# Residue-level changes in a minibinder against a GNAT family acetyltransferase

The target is a GNAT family acetyltransferase from Bacteroidales; the sequence used may be one domain of it.

Target sequence: MYPIKLQKTGMLTIQKVTVADCELINKMAGEVFPATYKEILSPEQLDYMMDWMYAPENIRKQMEEEGHVYFIAYKEGKPCGYVSVQQQEKDIFHLQKIYVLPHFQGSHCGSFLFKEAIKYIKEIHPEPCLMELNVNRNNKALQFYQHMGMRKLREGDFPIGNGYYMNDYIMGLDI

Starting minibinder sequence: MEYALRGLSEEDRREFFRRARRFIRARREAKARGASLRELARILEAYFPPGKFQEASYALAQEIDPALFRVLVGQH

Predicted structure:
């Protein structure tokens, strides 16, 4: 449990996730993902996806074995979103996940999570570096990342065999 | 992953998730044996050979195992 340290109207706080918080991340994802997928997946398909994409054990292994760092944001003491980053090279970090619970969408939670991820990276890596992410070019989140100052580094037309490609942008921000 | 799944029919989504569940189990077992990321990539490709599920399978990898995704797309 992570109490609020400051008492201000609309106060946002953030806490680094520990292995004790993996169940909370799973619960938050369970609120996010039905809203995203309800028009394309059945309830059974959503249950399967949640079971294997966000199993608490998988989150734990990402953190302990694969160098992922997660944060949970709180608005007035309530969990409102989460973000994860992973260092991929000496001077390159990847923003792996950033999600805001439906009730808190349209608030400042998303920008707060984004800025706090940058703040953390700068604390552990004071030298200049690059924060990257991949986003599908049709994803409405692209406008959010551009507003936050990210620029398209390249089109991530990743060959996946037999002439097919994934059609993502690779976005970057020098920090 | 959302956009890769939108491109599939309802029948294909059912088949994709059937294969995904089996792949995830196979991946877990292989990791417990110490399998390399290259072996994991071969396992993914066995469940999702070239064809209509490839984009969704790579999006799956990106979501659950970003290191595996980097191997699949040739980034190191």
């Amino acid at each position: 449990m992570y109490p609020i340290k400051l008492q201000k109207t609309g106060m946002l706080t953030i806490q680094k996730v520990t292995v004790a918080d993996c169940e909370l991340i799973n619960k938050m994802a369970g609120e996010v993902f039905p809203a995203t997928y309800k028009e394309i997946l059945s309830p059974e398909q959503l249950d399967y996806m949640m079971d294997w994409m966000y199993a608490p054990e998988n989150i734990r292994k990402q953190m302990e074995e694969e160098g992922h760092v997660y944060f949970i944001a709180y608005k007035e003491g309530k969990p409102c979103g989460y973000v994860s980053v992973q260092q991929q090279e000496k001077d390159i970090f990847h923003l792996q996940k950033i999600y805001v619970l439906p009730h808190f969408q349209g608030s400042h939670c998303g920008s707060f999570l984004f800025k706090e991820a940058i703040k953390y990276i700068k604390e552990i890596h004071p030298e200049p570096c690059l924060m990257e992410l991949n986003v599908n070019r049709n994803n409405k989140a692209l406008q959010f990342y551009q507003h936050m100052g990210m620029r398209k580094l390249r089109e991530g037309d990743f060959p996946i065999g037999n002439g097919y490609y994934m059609n993502d942008y690779i976005m970057g921000l020098d920090i | 992953m959302e956009y890769a799944l939108r491109g599939l029919s309802e029948e294909d989504r059912r088949e994709f998730f059937r294969r995904a569940r089996r792949f995830i189990r196979a991946r877990r077992e292989a990791k417990a044996r110490g399998a390399s990321l290259r072996e994991l990539a071969r396992i993914l490709e066995a469940y999702f050979p070239p064809g209509k599920f490839q984009e969704a399978s790579y999006a799956l990898a990106q979501e659950i195992d970003p290191a595996l995704f980097r191997v699949l797309v040739g980034q190191h």

Every structure, contact and change in binding described here comes from computation, not from an experiment.

## 1. M1F

The first mutant carries one change, M1F, in the loop at the binder's N-terminus. It is expected to be a far stronger binder than the starting design, and it becomes the baseline.

The starting design has no reliable predicted placement on the target, so M1 has no contacts to compare. In the mutant, F1 rests against target residues M49 and M53, both on a helix. A likely reason for the gain is that a large aromatic side chain suits this nonpolar methionine surface.

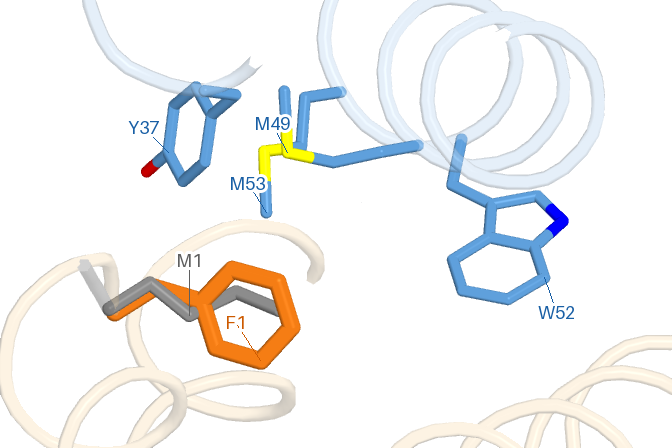
M1F in close-up, with the old side chain in gray, the new one in orange and target residues Y37, M49, W52 and M53 in blue. Here and below, any dashes link polar atoms that lie close in one sampled model; only those that persist from model to model count as bonds in the text.

## 2. V73F

This mutant adds V73F, in the binder's last helix, to the M1F baseline. It is far inferior by the score, and the baseline stays as it was.

V73 makes only slight contact with target residue I160. F73 reaches further, touching F158 and I170 of the target. Around it, binder residue Y58 moves from I160 to M166, and H76 gains contact with F158. Two contacts disappear: P50 against N162, and the hydrogen bond from the Q54 side chain to the backbone of I160. Perhaps the new aromatic contact does not make up for that lost polar one.

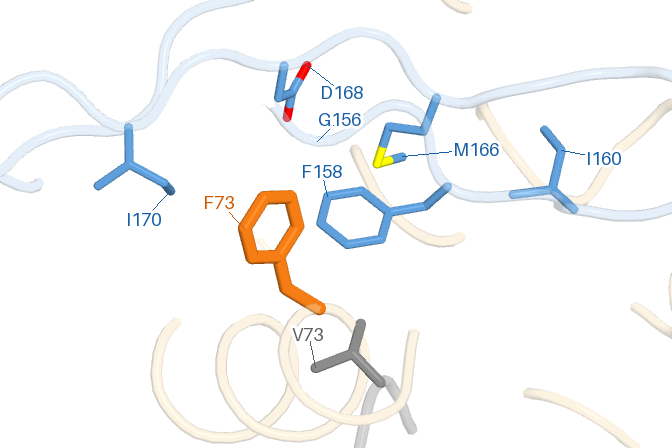
V73F in close-up, with target residues G156, F158, I160, M166, D168 and I170.

## 3. R14S and R21F

Two changes in the binder's second helix, R14S and R21F, are made together on the M1F baseline. Together they are expected to reduce affinity severely, and the baseline is unchanged.

Position 14 hardly alters: arginine and serine alike make only slight contact with target residue Q45. Position 21 alters more. R21 hydrogen-bonds to Y48 and lies against both Y48 and W52, while F21 keeps only the contact with Y48. Contacts elsewhere also go, among them L5 with L41 and E55 with M166. The loss of polar character at position 21 may contribute, but the pair does not isolate it.

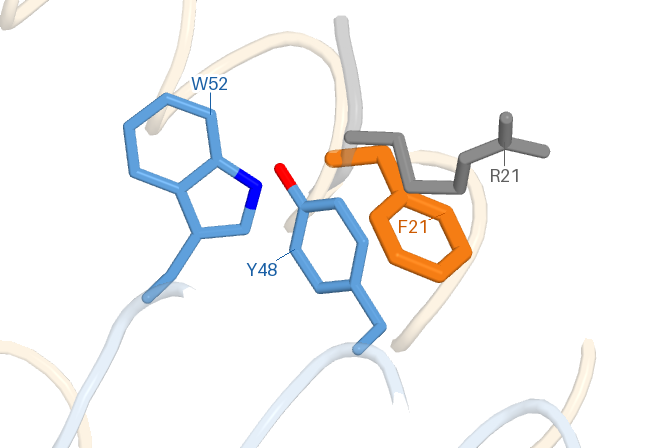
R21F in close-up, with target residues Y48 and W52.

## 4. Y58W and A59Y

Neighboring residues in the binder's fourth helix change here: Y58W and A59Y, again on the M1F baseline. The double mutant is expected to be a far weaker binder, so it is not carried forward.

Y58 touches target residue I160, and W58 touches both I160 and M166. A59 only grazes M166, whereas Y59 lies against M166 and D168 and hydrogen-bonds to N136 and D168. Local contact therefore grows. Elsewhere, L5 loses L41, E55 loses M166 and H76 loses I160. The contacts do not settle why the result is so poor, though added bulk at two adjacent positions may disturb the wider fit.

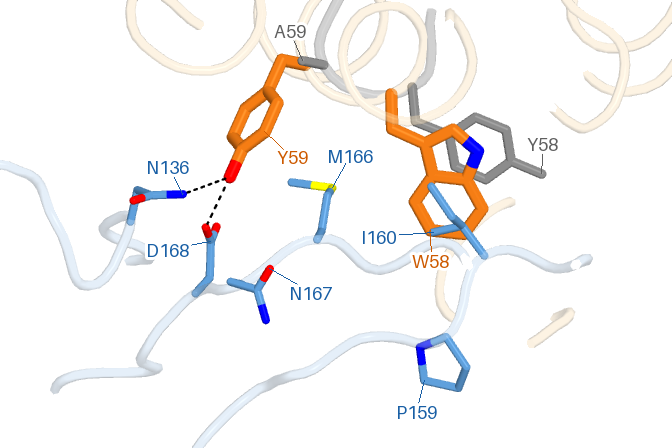
A59Y and Y58W in close-up, with target residues N136, P159, I160, M166, N167 and D168.

## 5. R21Q and R70V

The next mutant pairs R21Q, in the second helix, with R70V, in the fifth. By the score it is far inferior to the M1F baseline, which remains in place.

In the baseline, R21 hydrogen-bonds to target residue Y48 and lies against Y48 and W52, while R70 forms a salt bridge with E89. The mutant has no dependable predicted placement, so its new side chains cannot be assigned contacts. Valine has no charge with which to answer E89, and glutamine is uncharged and shorter than arginine. Either loss could matter, and the two cannot be separated.

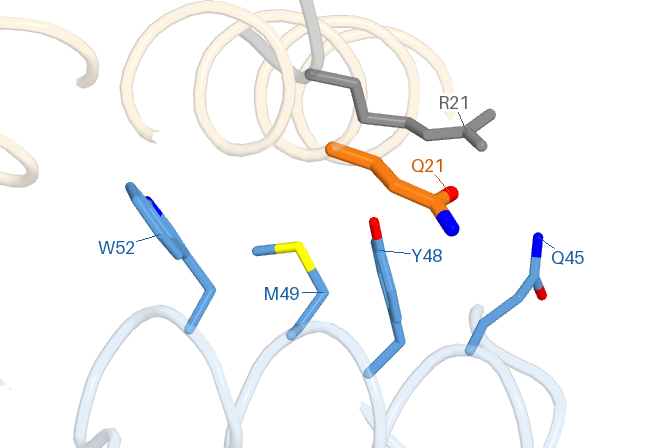
R21Q in close-up, with target residues Q45, Y48, M49 and W52.

## 6. A59Y and Q62W

A59Y returns, this time with Q62W, one helical turn further along the fourth helix. Affinity is expected to fall greatly relative to the M1F baseline, and the baseline does not move.

Before the change, A59 makes slight contact with target residue M166, and Q62 makes similarly light contact with N134, M166 and D168. Afterwards the model gives no trustworthy placement. Tryptophan is much larger and less polar than glutamine, which may suit this partly polar patch poorly. A59Y could equally be responsible, since both mutants containing it do badly and each also carries another change.

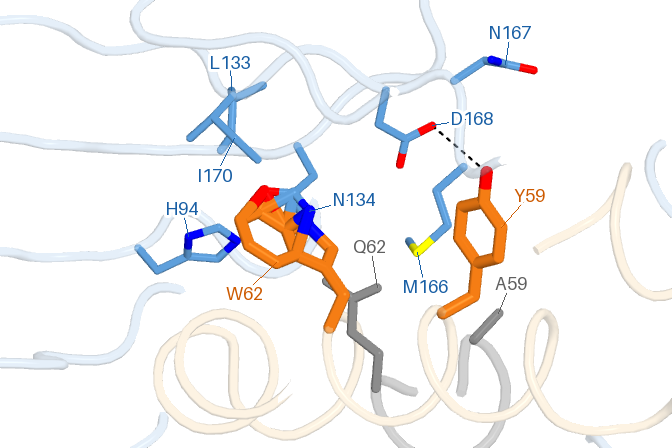
Q62W and A59Y in close-up, with target residues H94, L133, N134, M166, N167, D168 and I170.

## 7. R13M and R21K

Both changes here lie in the second helix: R13M and R21K. The mutant is expected to be a far weaker binder than the M1F baseline, which is kept.

R13 lies against target residue I40, and its side chain hydrogen-bonds to the I40 backbone. R21 makes its usual hydrogen bond to Y48 and contacts Y48 and W52. No reliable placement is predicted for the mutant. Methionine cannot replace the polar side of R13's role, which is one plausible reason. Lysine at position 21 preserves the positive charge, yet does not rescue this combination.

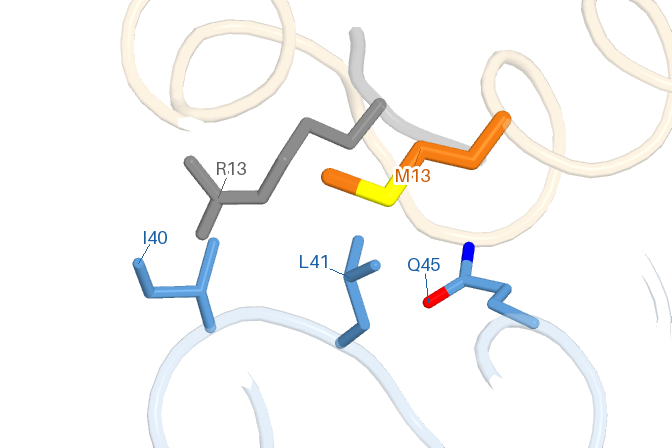
R13M in close-up, with target residues I40, L41 and Q45.

## 8. Q54K and V73F

V73F is tried again, now together with Q54K in the fourth helix. This mutant is superior by the score to the M1F baseline, and both changes are carried forward.

K54 does what Q54 did: it touches target residue I160, and its side chain hydrogen-bonds to the I160 backbone. F73 replaces a slight contact with I160 by contacts with R154, F158 and I170. Binder residue Y58 also gains M166, while Q62 gains a hydrogen bond to H94 and contact with N134.

V73F alone fares far worse on this same baseline, and there the bond from position 54 is lost. It may be that F73 pays off only when that polar anchor holds. Q54K is not tested alone, so its own share is unknown.

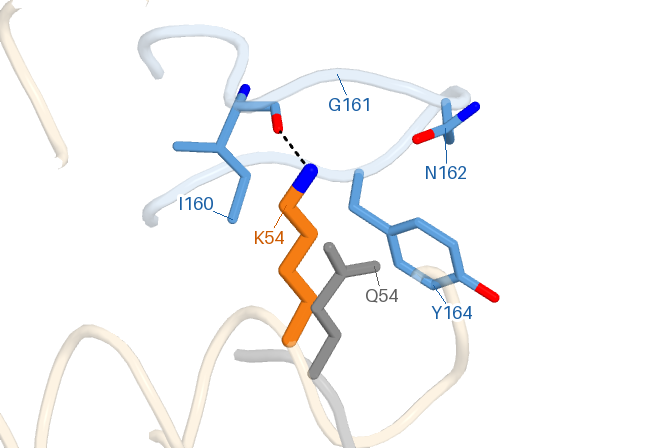
Q54K in close-up, with target residues I160, G161, N162 and Y164.

## 9. E2S and G7K

Two changes in the binder's first helix, E2S and G7K, are added to the baseline of M1F, Q54K and V73F. The mutant is expected to enhance affinity, and it becomes the new baseline.

E2 touches target residues T36 and Y37, and its backbone hydrogen-bonds to Y37. S2 keeps that backbone bond and the contact with Y37, but gives up T36. G7 has no lasting contact with the target, whereas K7 hydrogen-bonds to N167. F1 gains contact with Y37, and E55 loses its hydrogen bond to N167. The new polar contact from K7 is a reasonable explanation, but the pair leaves the credit undivided.

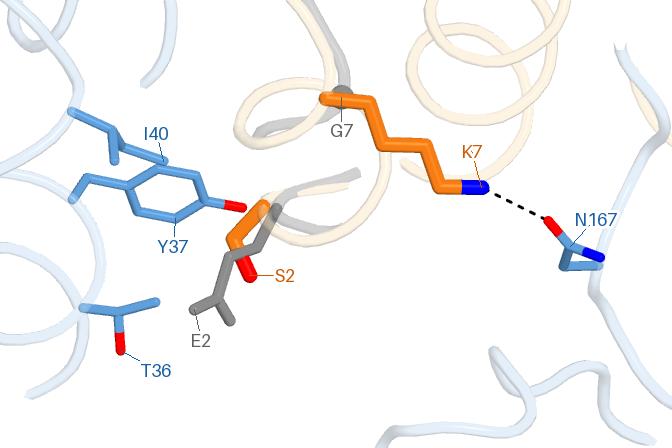
E2S and G7K in close-up, with target residues T36, Y37, I40 and N167.

## 10. Y3Q

A single change, Y3Q, is made in the first helix. Its predicted affinity is about the same as the baseline's, and the baseline is retained.

Y3 lies against target residues N136, N138 and N139. Q3 keeps only N136, and K54 picks up contact with G161 elsewhere. The asparagine-rich surface is polar, so glutamine's amide may suit it well enough to offset the smaller contact area.

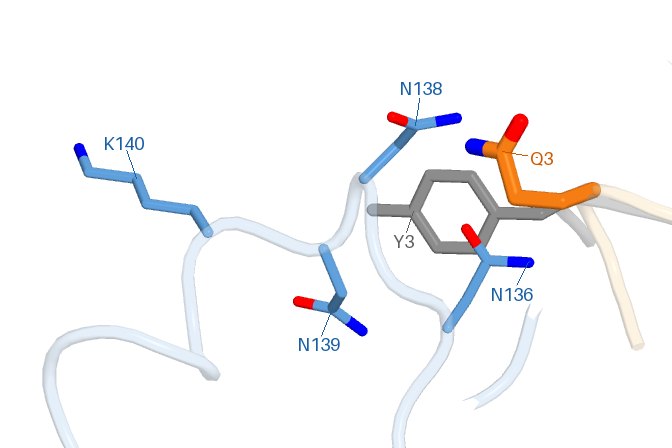
Y3Q in close-up, with target residues N136, N138, N139 and K140.

## 11. R6Y and R21L

This mutant combines R6Y, in the first helix, with R21L, in the second. It is far inferior by the score, and the baseline stands.

In the baseline, R6 touches target residue I40, and its side chain hydrogen-bonds to the backbone of T36. R21 hydrogen-bonds to Y48 and rests on Y48 and W52. The mutant is left without a placement that can be trusted. Both changes remove a positive charge, and leucine cannot hydrogen-bond through its side chain, so lost polar contact is a likely factor. Which position matters more is not resolved.

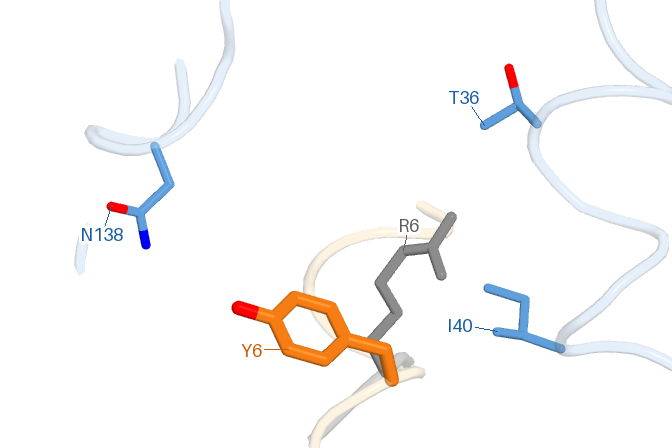
R6Y laid onto the earlier design's pose, with target residues T36, I40 and N138.

## 12. F17G

F17G, in the middle of the second helix, is tested by itself. A severe loss of affinity is expected, and the baseline is not replaced.

F17 touches four target residues: L41, Q45, Y48 and W52. Glycine has no side chain with which to touch any of them, and the model no longer finds a dependable placement. Because this is the only change, the predicted loss belongs to position 17. The missing aromatic surface is the simplest explanation, although glycine also tends to loosen helices.

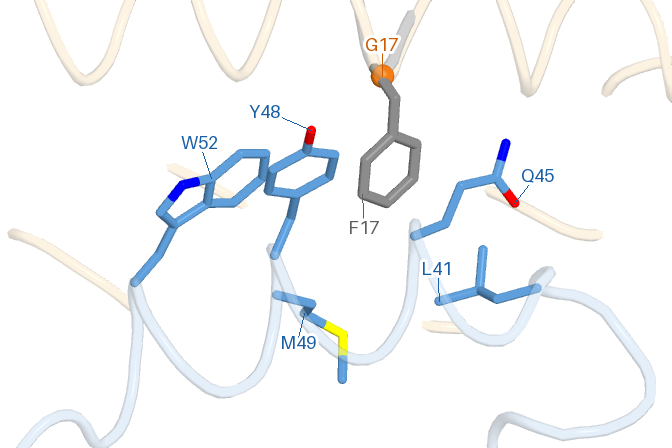
F17G laid onto the earlier design's pose, with target residues L41, Q45, Y48, M49 and W52.

## 13. E55H and E63S

Two glutamates of the fourth helix change together: E55H and E63S. The mutant is expected to be a far weaker binder, and the baseline holds.

E55 lies against target residue M166. E63 touches M53, and its backbone hydrogen-bonds to Q96. After the changes, no reliable placement is predicted. Both remove a negative charge, and serine is also much smaller than glutamate, so reduced contact with M53 is possible. The listed contacts do not show which change does the damage.

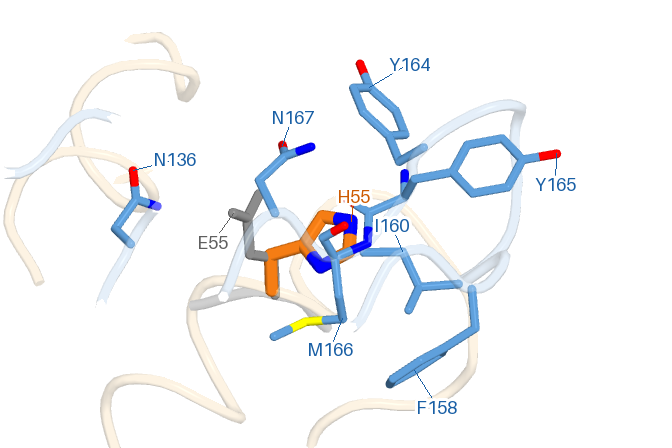
E55H laid onto the earlier design's pose, with target residues N136, F158, I160, Y164, Y165, M166 and N167.

## 14. A67H

A67H is a single change in the fifth helix. It is expected to reduce affinity plainly, though not drastically, and the baseline stays.

A67 makes slight contact with target residues Q86 and Q88. H67 lies more fully against both, and nearby R70 gains a hydrogen bond to Q88. Against that, I64 loses W52 and P66 loses H94. The larger histidine may win local contact at the expense of its neighbors.

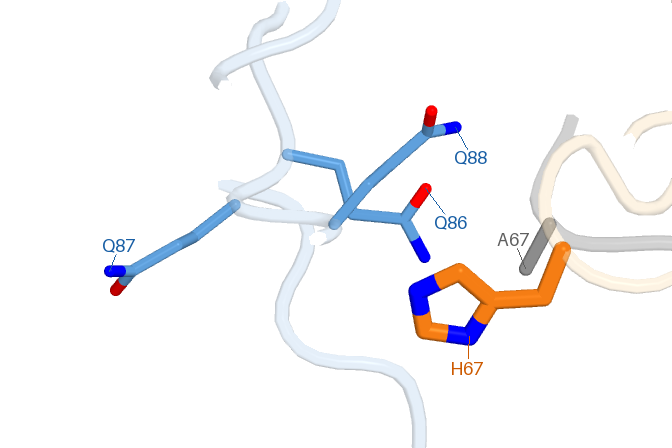
A67H in close-up, with target residues Q86, Q87 and Q88.

## 15. F1S and K7R

Here F1S, in the N-terminal loop, is joined by K7R, in the first helix. The mutant is far inferior by the score, and the baseline is kept.

F1 touches target residues Y37 and M49, while S1 has no lasting contact. K7 hydrogen-bonds to N167, while R7 only brushes N162 and G163. The whole binder shifts on the target: L5 loses L41, E55 loses M166, and the backbone bond from Q62 to Q96 goes. Small, polar serine cannot replace phenylalanine's nonpolar surface, a probable contributor, but K7R is not separated from it.

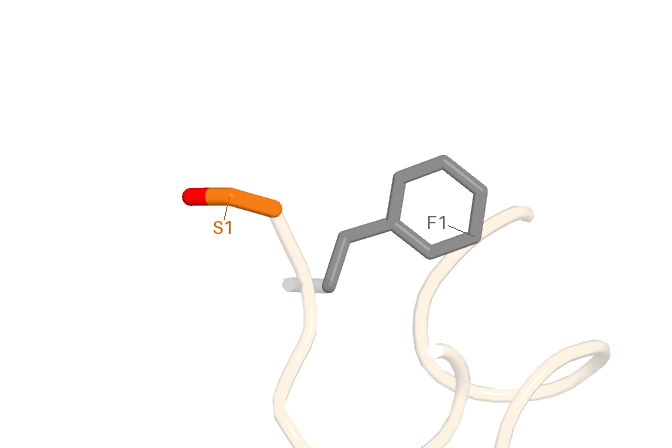
F1S, with the old binder laid onto the new pose and no target residue close enough to be drawn.

## The final design

The best design carries M1F, E2S, G7K, Q54K and V73F. It is expected to be a far stronger binder than the starting design, and its predicted placement is confident.

Final minibinder sequence: FSYALRKLSEEDRREFFRRARRFIRARREAKARGASLRELARILEAYFPPGKFKEASYALAQEIDPALFRVLFGQH

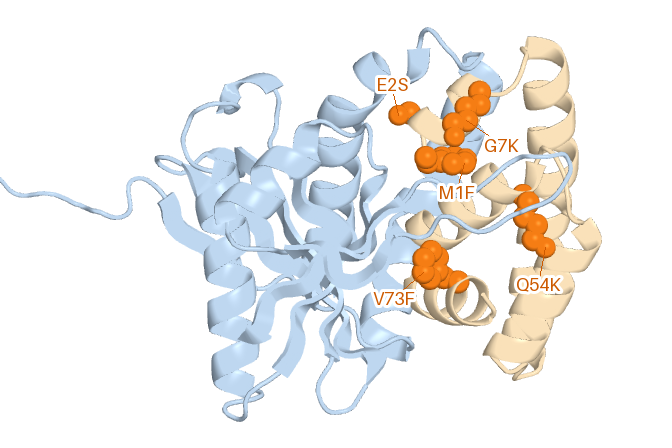
The whole final complex, with the target in pale blue, the binder in pale orange and the side chains that differ from the start as orange spheres.

## What this target wants from a binder

The predictions favor aromatic side chains against the target's helical surface around Y37, L41, Y48, M49 and W52. Binder positions 1 and 17 carry this most clearly: M1F alone brings a large gain, and F17G alone a large loss.

Arginine is favored at position 21, beside Y48 and W52. Phenylalanine, glutamine, lysine and leucine all accompany far weaker predicted binding there, though always alongside a second change. Arginines at 6 and 13 bond to the target's backbone at T36 and I40, and R70 pairs with the acidic residues E89 and E132. These look worth keeping, with the same caution about paired changes. R27 and K31 form salt bridges with E66, but neither is tested.

Near I160, position 54 needs a side chain that can hydrogen-bond to the target's backbone. With lysine there, phenylalanine at 73 is favored against F158 and I170; with glutamine there, it is not. Lysine at 7, reaching N167, is favored together with serine at 2. Position 3 is tolerant: tyrosine and glutamine are predicted to do about equally well.

The predictions advise against bulk at position 67 and, less certainly, at 59 and 62. They also caution against changing E55 and E63 together. Above all, more contact at one position is no guarantee of better predicted binding: V73F alone and A67H both gain local contacts, lose others nearby, and come out weaker.